# Side-chain edits in a minibinder against a DUF2188 protein

A surface that mixes charged, aromatic and aliphatic groups poses a problem of balance. A binder must cover nonpolar patches without stranding nearby charges away from water or a partner. The site considered here, on a DUF2188 domain-containing protein from Cupriavidus, presented such a mixture across helices, strands and loops. All structures and binding outcomes described below were predicted by computation, and none was measured.

Target sequence: MASKDVHVVAAGDRWAVVADGGHGRETFRTQKEAIAAGWEQARQRQVDLLIHGRDGHVRERNRFGTEPADASG

Starting design, a helical minibinder of 94 residues: SDEEEIFDFQKEKMLNAAKKGGLSPKAIKKLEKLLKKAEKDVKKAAKGEVNSAVVFLQIKINFWTLVAKLTKSPKVKKTAKNIAKAKKKELAAQ

Predicted structure:
């Protein structure tokens, strides 16, 4: 399992972008902002992006390591 | 809802990828129609009536399958088929 995957998680009244392992955490006011930031981080690092709902469940996974760069957007 | 926000972001990214891949405006409109129909499934997921991860995987499968049918580019067709196949495998593992 890739230990560097990027996660978007709820963090109180904000949203956080974190790497697997919990180090280096940037927060945003909105989920949309966090998703955009997490998307770019995952794209640059060529790892998965996991988007969690407020309940902690993974709602969406984007696999940059398995998708062509031009098709991933 | 969380699901609707995620869907709006993913929709924009997938449509932009299809445009960058050279799909015609007519093909893009067909893809937009497909995504419009998907909104009701996203709303059901937002209500907890269906699994969100399953819904988003099915949306990606349907989208990239249609891209593969609509594109005139062999490279884009192969890429779209590979993406759809990967998402089908991921869905089967749910």
């Amino acid at each position: 399992m890739a230990s560097k995957d990027v996660h978007v998680v709820a963090a109180g009244d904000r949203w956080a972008v974190v790497a697997d392992g919990g180090h280096g955490r940037e927060t945003f006011r909105t989920q949309k902002e966090a998703i955009a930031a997490g998307w770019e981080q995952a794209r640059q690092r060529q790892v998965d992006l996991l988007i969690h709902g407020r309940d902690g469940h993974v709602r969406e996974r984007n696999r940059f390591g398995t998708e062509p760069a031009d098709a991933s957007g | 809802s969380d699901e609707e926000e995620i869907f709006d972001f993913q929709k924009e990214k997938m449509l932009n990828a299809a445009k960058k891949g050279g799909l015609s405006p007519k093909a893009i409109k067909k893809l937009e129609k497909l995504l419009k129909k998907a909104e009701k499934d996203v709303k059901k997921a937002a209500k907890g009536e269906v699994n969100s991860a399953v819904v988003f995987l099915q949306i990606k499968i349907n989208f990239w399958t249609l891209v593969a049918k609509l594109t005139k580019s062999p490279k884009v067709k192969k890429t779209a088929k590979n993406i759809a196949k990967a998402k089908k495998k991921e869905l089967a593992a749910q």

Each candidate carried one edit to the best design so far and was compared with that design. The starting design could not be placed on the target with confidence.

## Helices 3 and 4 of the binder

For F56W, in helix 3, the predicted binding verdict was unfavorable. Tryptophan kept the aromatic character but added bulk and a polar NH group. Neither version had a reliable position on the target, so no particular clash could be blamed.

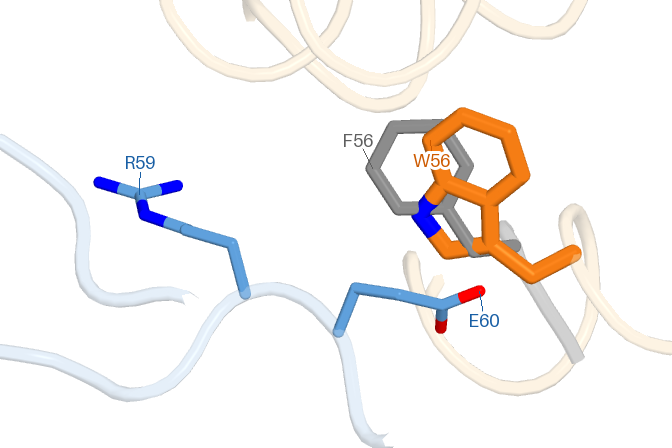
F56W near target R59 and E60, with the old side chain in gray, the new one in orange and the target's residues in blue. Only one of the repeated predictions is pictured each time, with dashes for its possible hydrogen bonds; the discussion ignores those that don't recur across predictions.

Computationally, the binder carrying I83L, in helix 4, bound comparably to the starting design. The edit moved a branch point while preserving size and hydrophobicity. The binder's placement remained uncertain, and the edit was not kept.

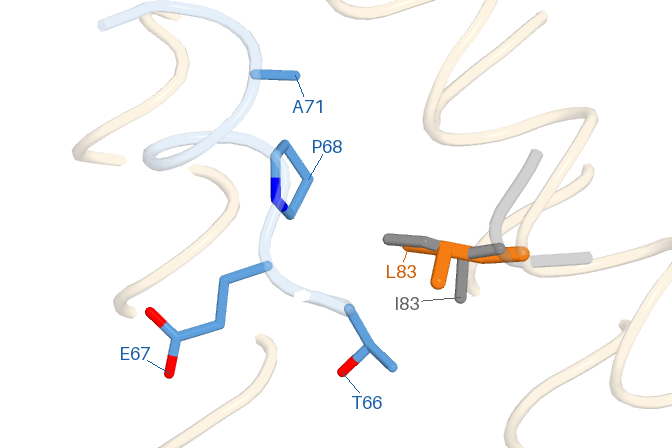
I83L with target T66, E67, P68 and A71.

Relative to the starting design, K60S in helix 3 gave a poorer predicted binder. A long, positively charged side chain became a short hydroxyl-bearing one, although the models were too uncertain to identify a lost partner.

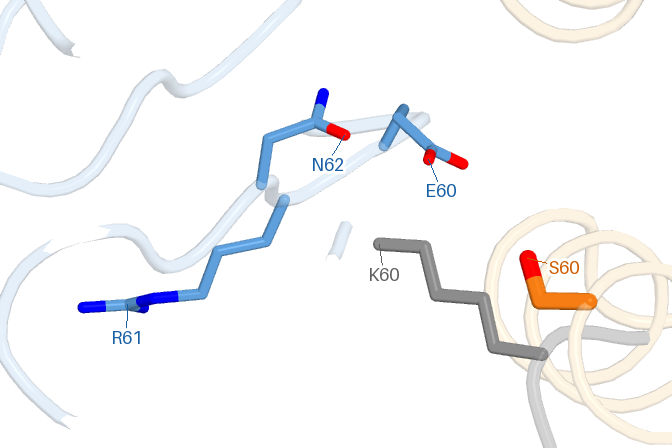
K60S with target E60, R61 and N62.

The predicted verdict on K60N was unfavorable, again without dependable contacts. Asparagine can form hydrogen bonds but, like serine, is short and neutral. Together the two results suggested that binder position 60 benefited from lysine's reach, its charge or both.

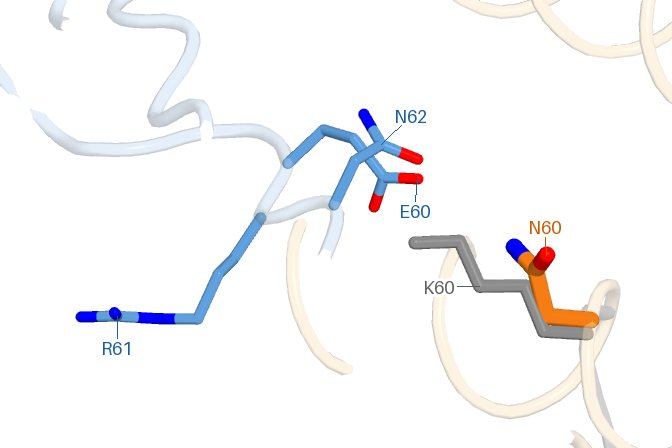
K60N with target E60, R61 and N62.

## Helix 1 and position 52 of helix 3

In the calculations, the binder with K13V in helix 1 bound about as well as the starting design. The lysine had no confidently assigned contacts, whereas the valine rested against target W39. A nonpolar side chain is a reasonable neighbor for an indole ring, but the contact brought no evident advantage and the edit was set aside.

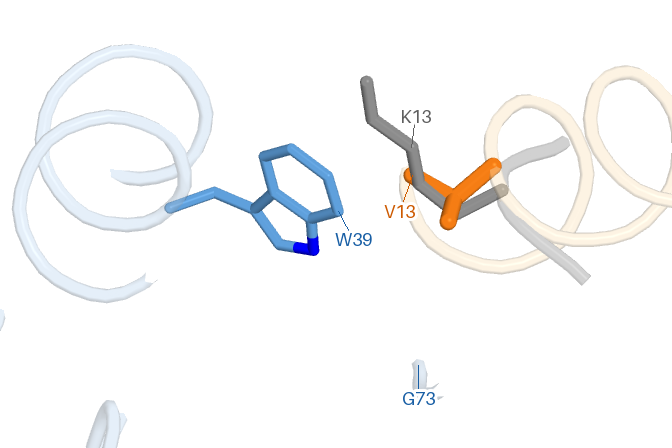
K13V with target W39 and G73.

A17V, one turn further along helix 1, produced an equivalent predicted binder. The extra nonpolar bulk left the binding orientation unresolved, and alanine was retained.

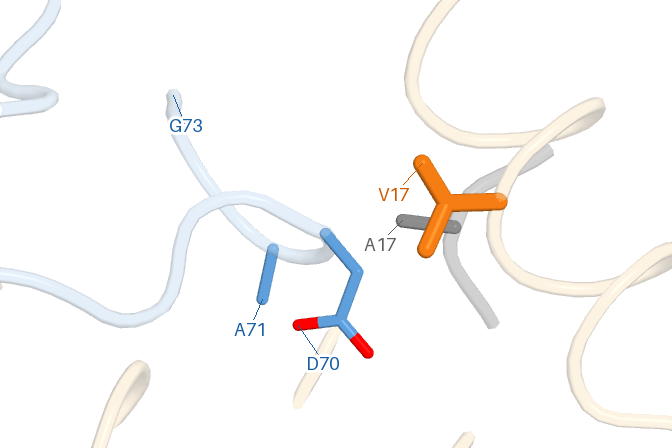
A17V with target D70, A71 and G73.

For F9M, also in helix 1, the computed verdict was unfavorable. A flat, rigid ring was exchanged for a flexible thioether chain. With neither form reliably positioned, contacts could not account for the decline.

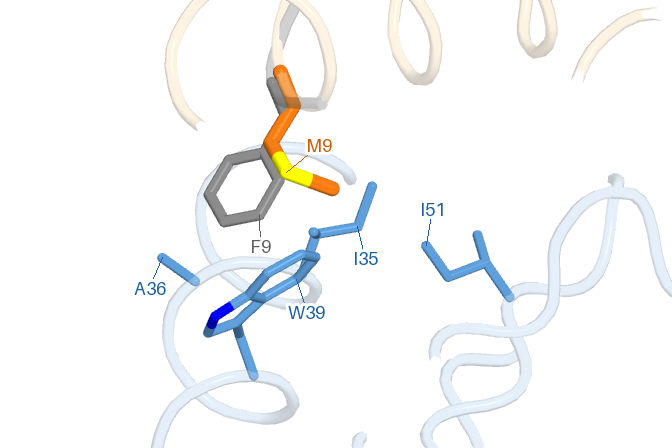
F9M with target I35, A36, W39 and I51.

The binder carrying S52Q, in helix 3, was modelled as binding less favorably than the starting design. Glutamine is polar like serine but needs more room. Crowding was one possible cause, though the uncertain placement offered no evidence for it.

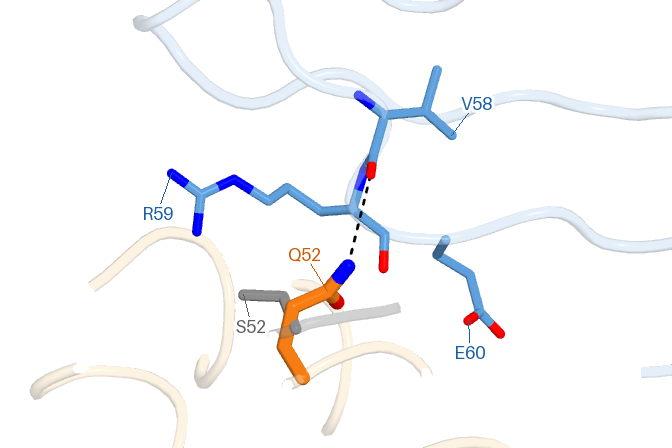
S52Q with target V58, R59 and E60.

F9L made the design a poorer binder in the predictions. As with methionine, a side chain that stayed hydrophobic did not stand in for phenylalanine in this background. No trustworthy interface emerged to show why.

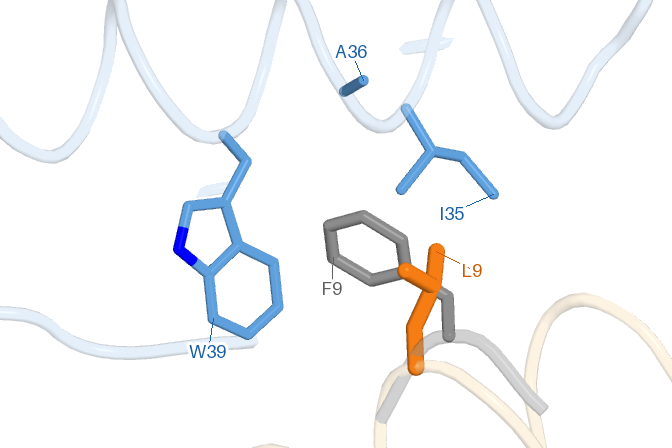
F9L with target I35, A36 and W39.

## The amino-terminal end and positions 13, 56 and 83

The predicted verdict on E3Q, near the start of helix 1, was neutral. Glutamine lay against target R59, while the original glutamate had no secure placement. An amide can sit beside arginine but cannot form a salt bridge with it. The edit was not carried forward.

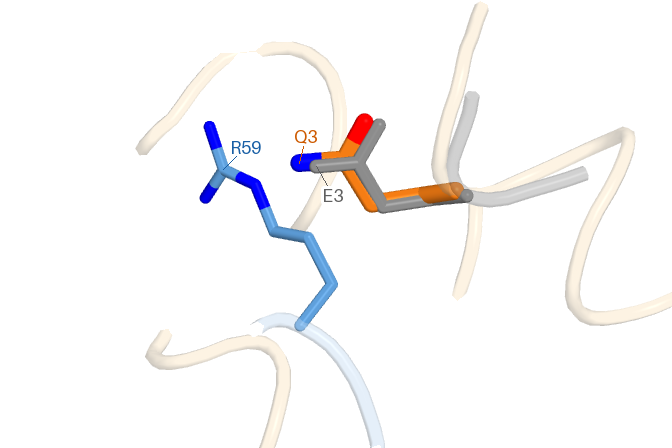
E3Q with target R59.

Computationally, I83V bound on a par with the starting design, and its orientation was no better defined. Since leucine and valine were both tolerated, the exact aliphatic shape at this helix 4 position appeared to matter little in this background.

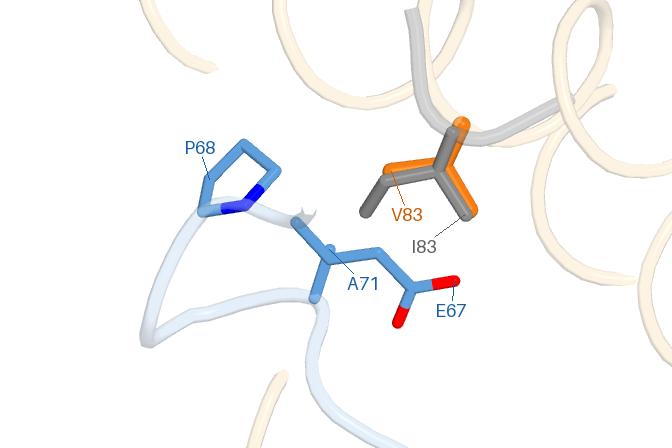
I83V with target E67, P68 and A71.

Relative to the starting design, F56Q yielded a weaker predicted binder, with no reliable contacts to inspect. Both a larger aromatic ring and a polar amide had now fared worse at this helix 3 position. This suggested a preference for the size and nonpolar character of phenylalanine.

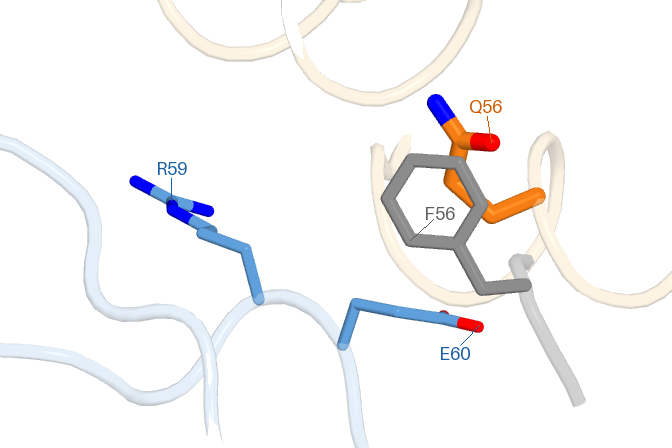
F56Q with target R59 and E60.

For K13S, the computed verdict was neutral. Unlike valine, serine gave no confident contact with target W39, yet the outcomes were alike. Binder position 13 therefore seemed to depend little on charge or length. The starting sequence remained the best design so far.

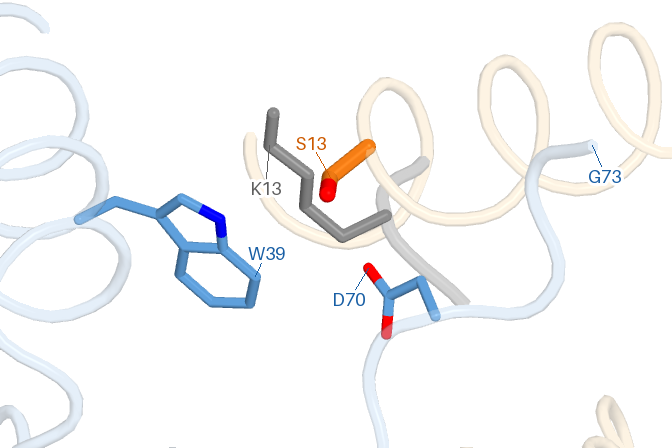
K13S with target W39, D70 and G73.

The binder carrying D2E, in helix 1, was predicted to bind more favorably than the starting design. The aspartate had no dependable placement. Glutamate, by contrast, packed against target W15, Q31 and G53, formed a salt bridge with target R54 and hydrogen-bonded to that arginine's backbone. Because the charge was unchanged, the likely advantage was the extra methylene, which could bring the carboxylate within reach of the loop holding R54. D2E was carried forward in the new best design so far.

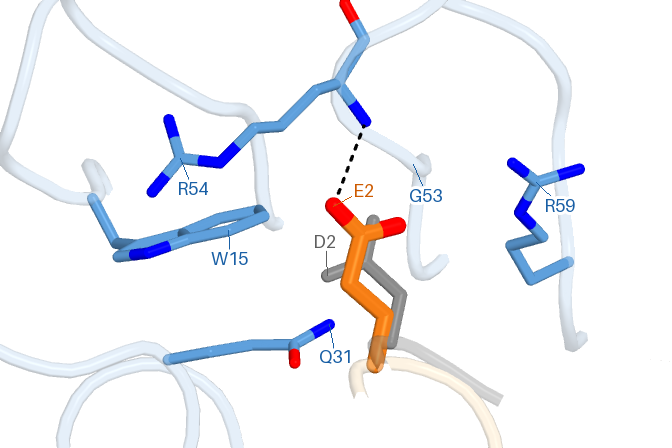
D2E with target W15, Q31, G53, R54 and R59.

## The target's strand and helix, and binder helix 2

Relative to the D2E design, A53G in helix 3 gave an equivalent predicted binder. Alanine had only grazed target V58 and R59, and glycine kept just a faint contact with R59. Elsewhere, binder S52 gained a hydrogen bond to the backbone of target R59, while binder E2 lost its salt bridge with target R54. These changes may have offset each other, and the methyl group appeared to contribute little. Alanine was kept.

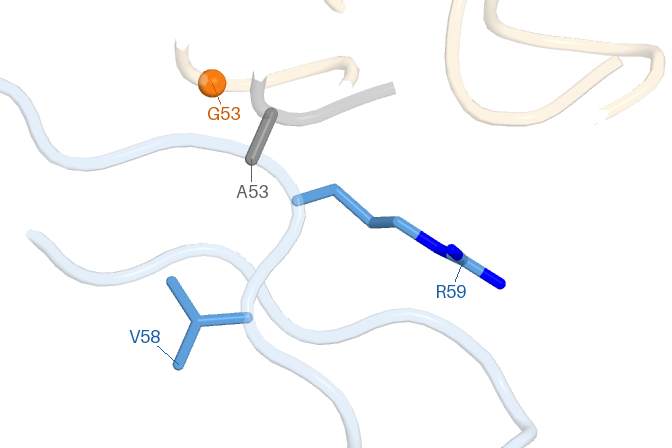
A53G with target V58 and R59.

The predicted verdict on F9V was neutral. Phenylalanine had covered I35, A36 and W39 on the target's helix, whereas the smaller valine met K32 and I35. Binder I6 gained contact with target I35, but binder E2 lost its packing on target W15 and its salt bridge with target R54, and binder Q10 no longer lay against target E60.

The interface thus seemed able to rearrange around a smaller residue, so a ring was not essential at position 9. Methionine and leucine had been tested before D2E was present, which left open whether side-chain shape or background explained their poorer showing. Phenylalanine stayed in place.

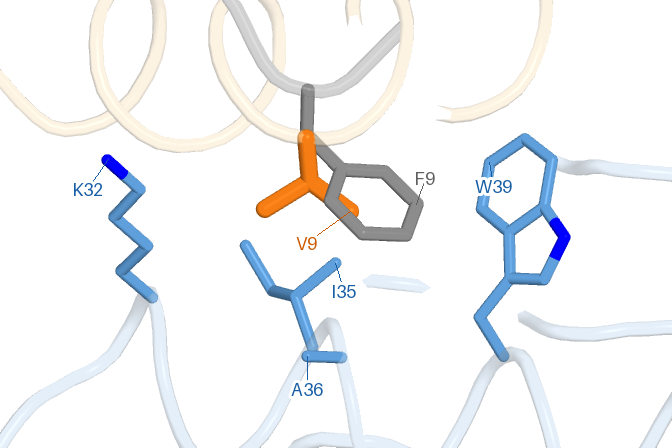
F9V with target K32, I35, A36 and W39.

Computationally, the binder carrying E3D bound favorably compared with the best design so far. Glutamate and aspartate each formed a salt bridge with target R59, so the contacts alone did not explain the gain. The shorter side chain may have held the same ion pair with less loss of flexibility. The neutral result for glutamine, obtained in the starting background, cautioned against attributing much to charge alone. The edit was kept, giving D2E/E3D.

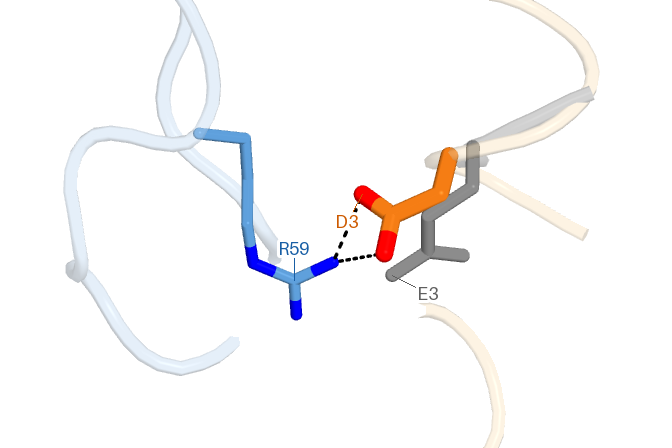
E3D with target R59.

Relative to D2E/E3D, A53L made the design a better predicted binder. Where alanine had merely brushed target V58 and R59, leucine packed along V58, R59, E60 and R61. Binder E90 also came to rest against target R63, while binder Q10 lost its contact with target E60.

Although most of this stretch is charged, arginine and glutamate have aliphatic stems that a leucine can cover while their tips remain free. Leucine probably filled space that both alanine and glycine had left empty, which would also explain why those two performed alike. A53L was carried forward.

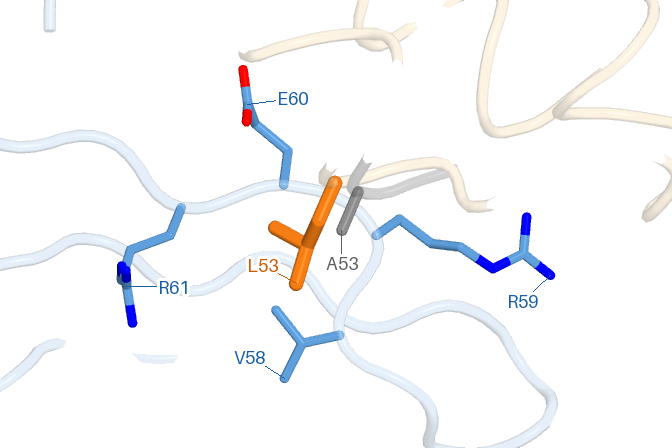
A53L with target V58, R59, E60 and R61.

For D41E, in helix 2, the computed verdict was neutral. Neither acid made a persistent contact with the target. The same lengthening that had helped at binder position 2 evidently had no partner to reach here, and the edit was not retained.

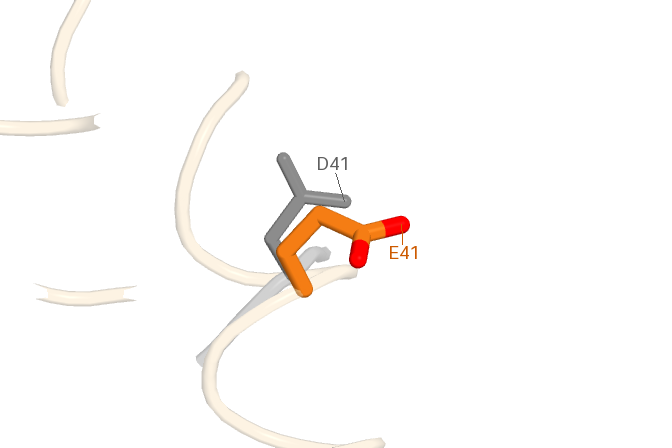
D41E, with no target residue close enough to be drawn.

## The interface as a whole

The best design overall was D2E/E3D/A53L. Its predicted binding was far better than that of the starting design, and its interface was modelled with confidence.

Final design: SEDEEIFDFQKEKMLNAAKKGGLSPKAIKKLEKLLKKAEKDVKKAAKGEVNSLVVFLQIKINFWTLVAKLTKSPKVKKTAKNIAKAKKKELAAQ

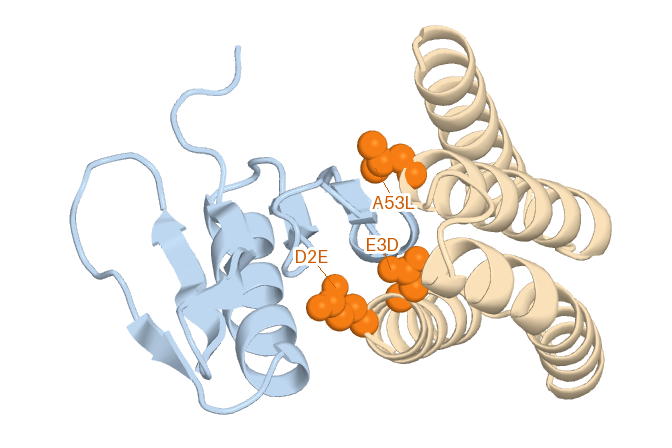
The final complex, with the target in pale blue, the binder in pale orange and the side chains that differ from the start as orange spheres.

At the amino-terminal end, the predictions favored acids whose lengths suited the target's arginines. Binder position 2 did best with glutamate, which in the final model formed salt bridges with target R54 and R59 and hydrogen-bonded to the R54 backbone. Position 3 did best with the shorter aspartate, paired with target R59.

Along the target's stretch from V58 to R61, the predictions favored nonpolar cover from leucine at binder position 53 and phenylalanine at 56, the latter lying on target R59 and E60. A small serine at 52 packed against target R59, and binder I6 met target I51, R59 and E60. Binder K60 formed a salt bridge with target E60 and hydrogen bonds to the backbones of target R61 and G73, consistent with a need for a long, basic side chain.

On the target's helix, binder F9 covered I35, A36 and W39, and binder K13 also lay against W39. Toward the target's carboxyl terminus, binder E90 paired with R63, I83 packed on D70 and W64 on S72, while binder Q10 and K87 hydrogen-bonded to the backbones of target S72 and G73, respectively. Of this last group, only position 83 was varied.

The edits tried at binder positions 13, 17, 41 and 83 made little predicted difference. The predictions argued against short neutral residues at 60, tryptophan or glutamine at 56, glutamine at 52, and methionine or leucine at 9, although all of these were tested while the binder's placement was uncertain. Overall, they favored charged side chains of suitable reach for the target's R54, R59 and E60, with nonpolar residues sized to cover the adjoining strand.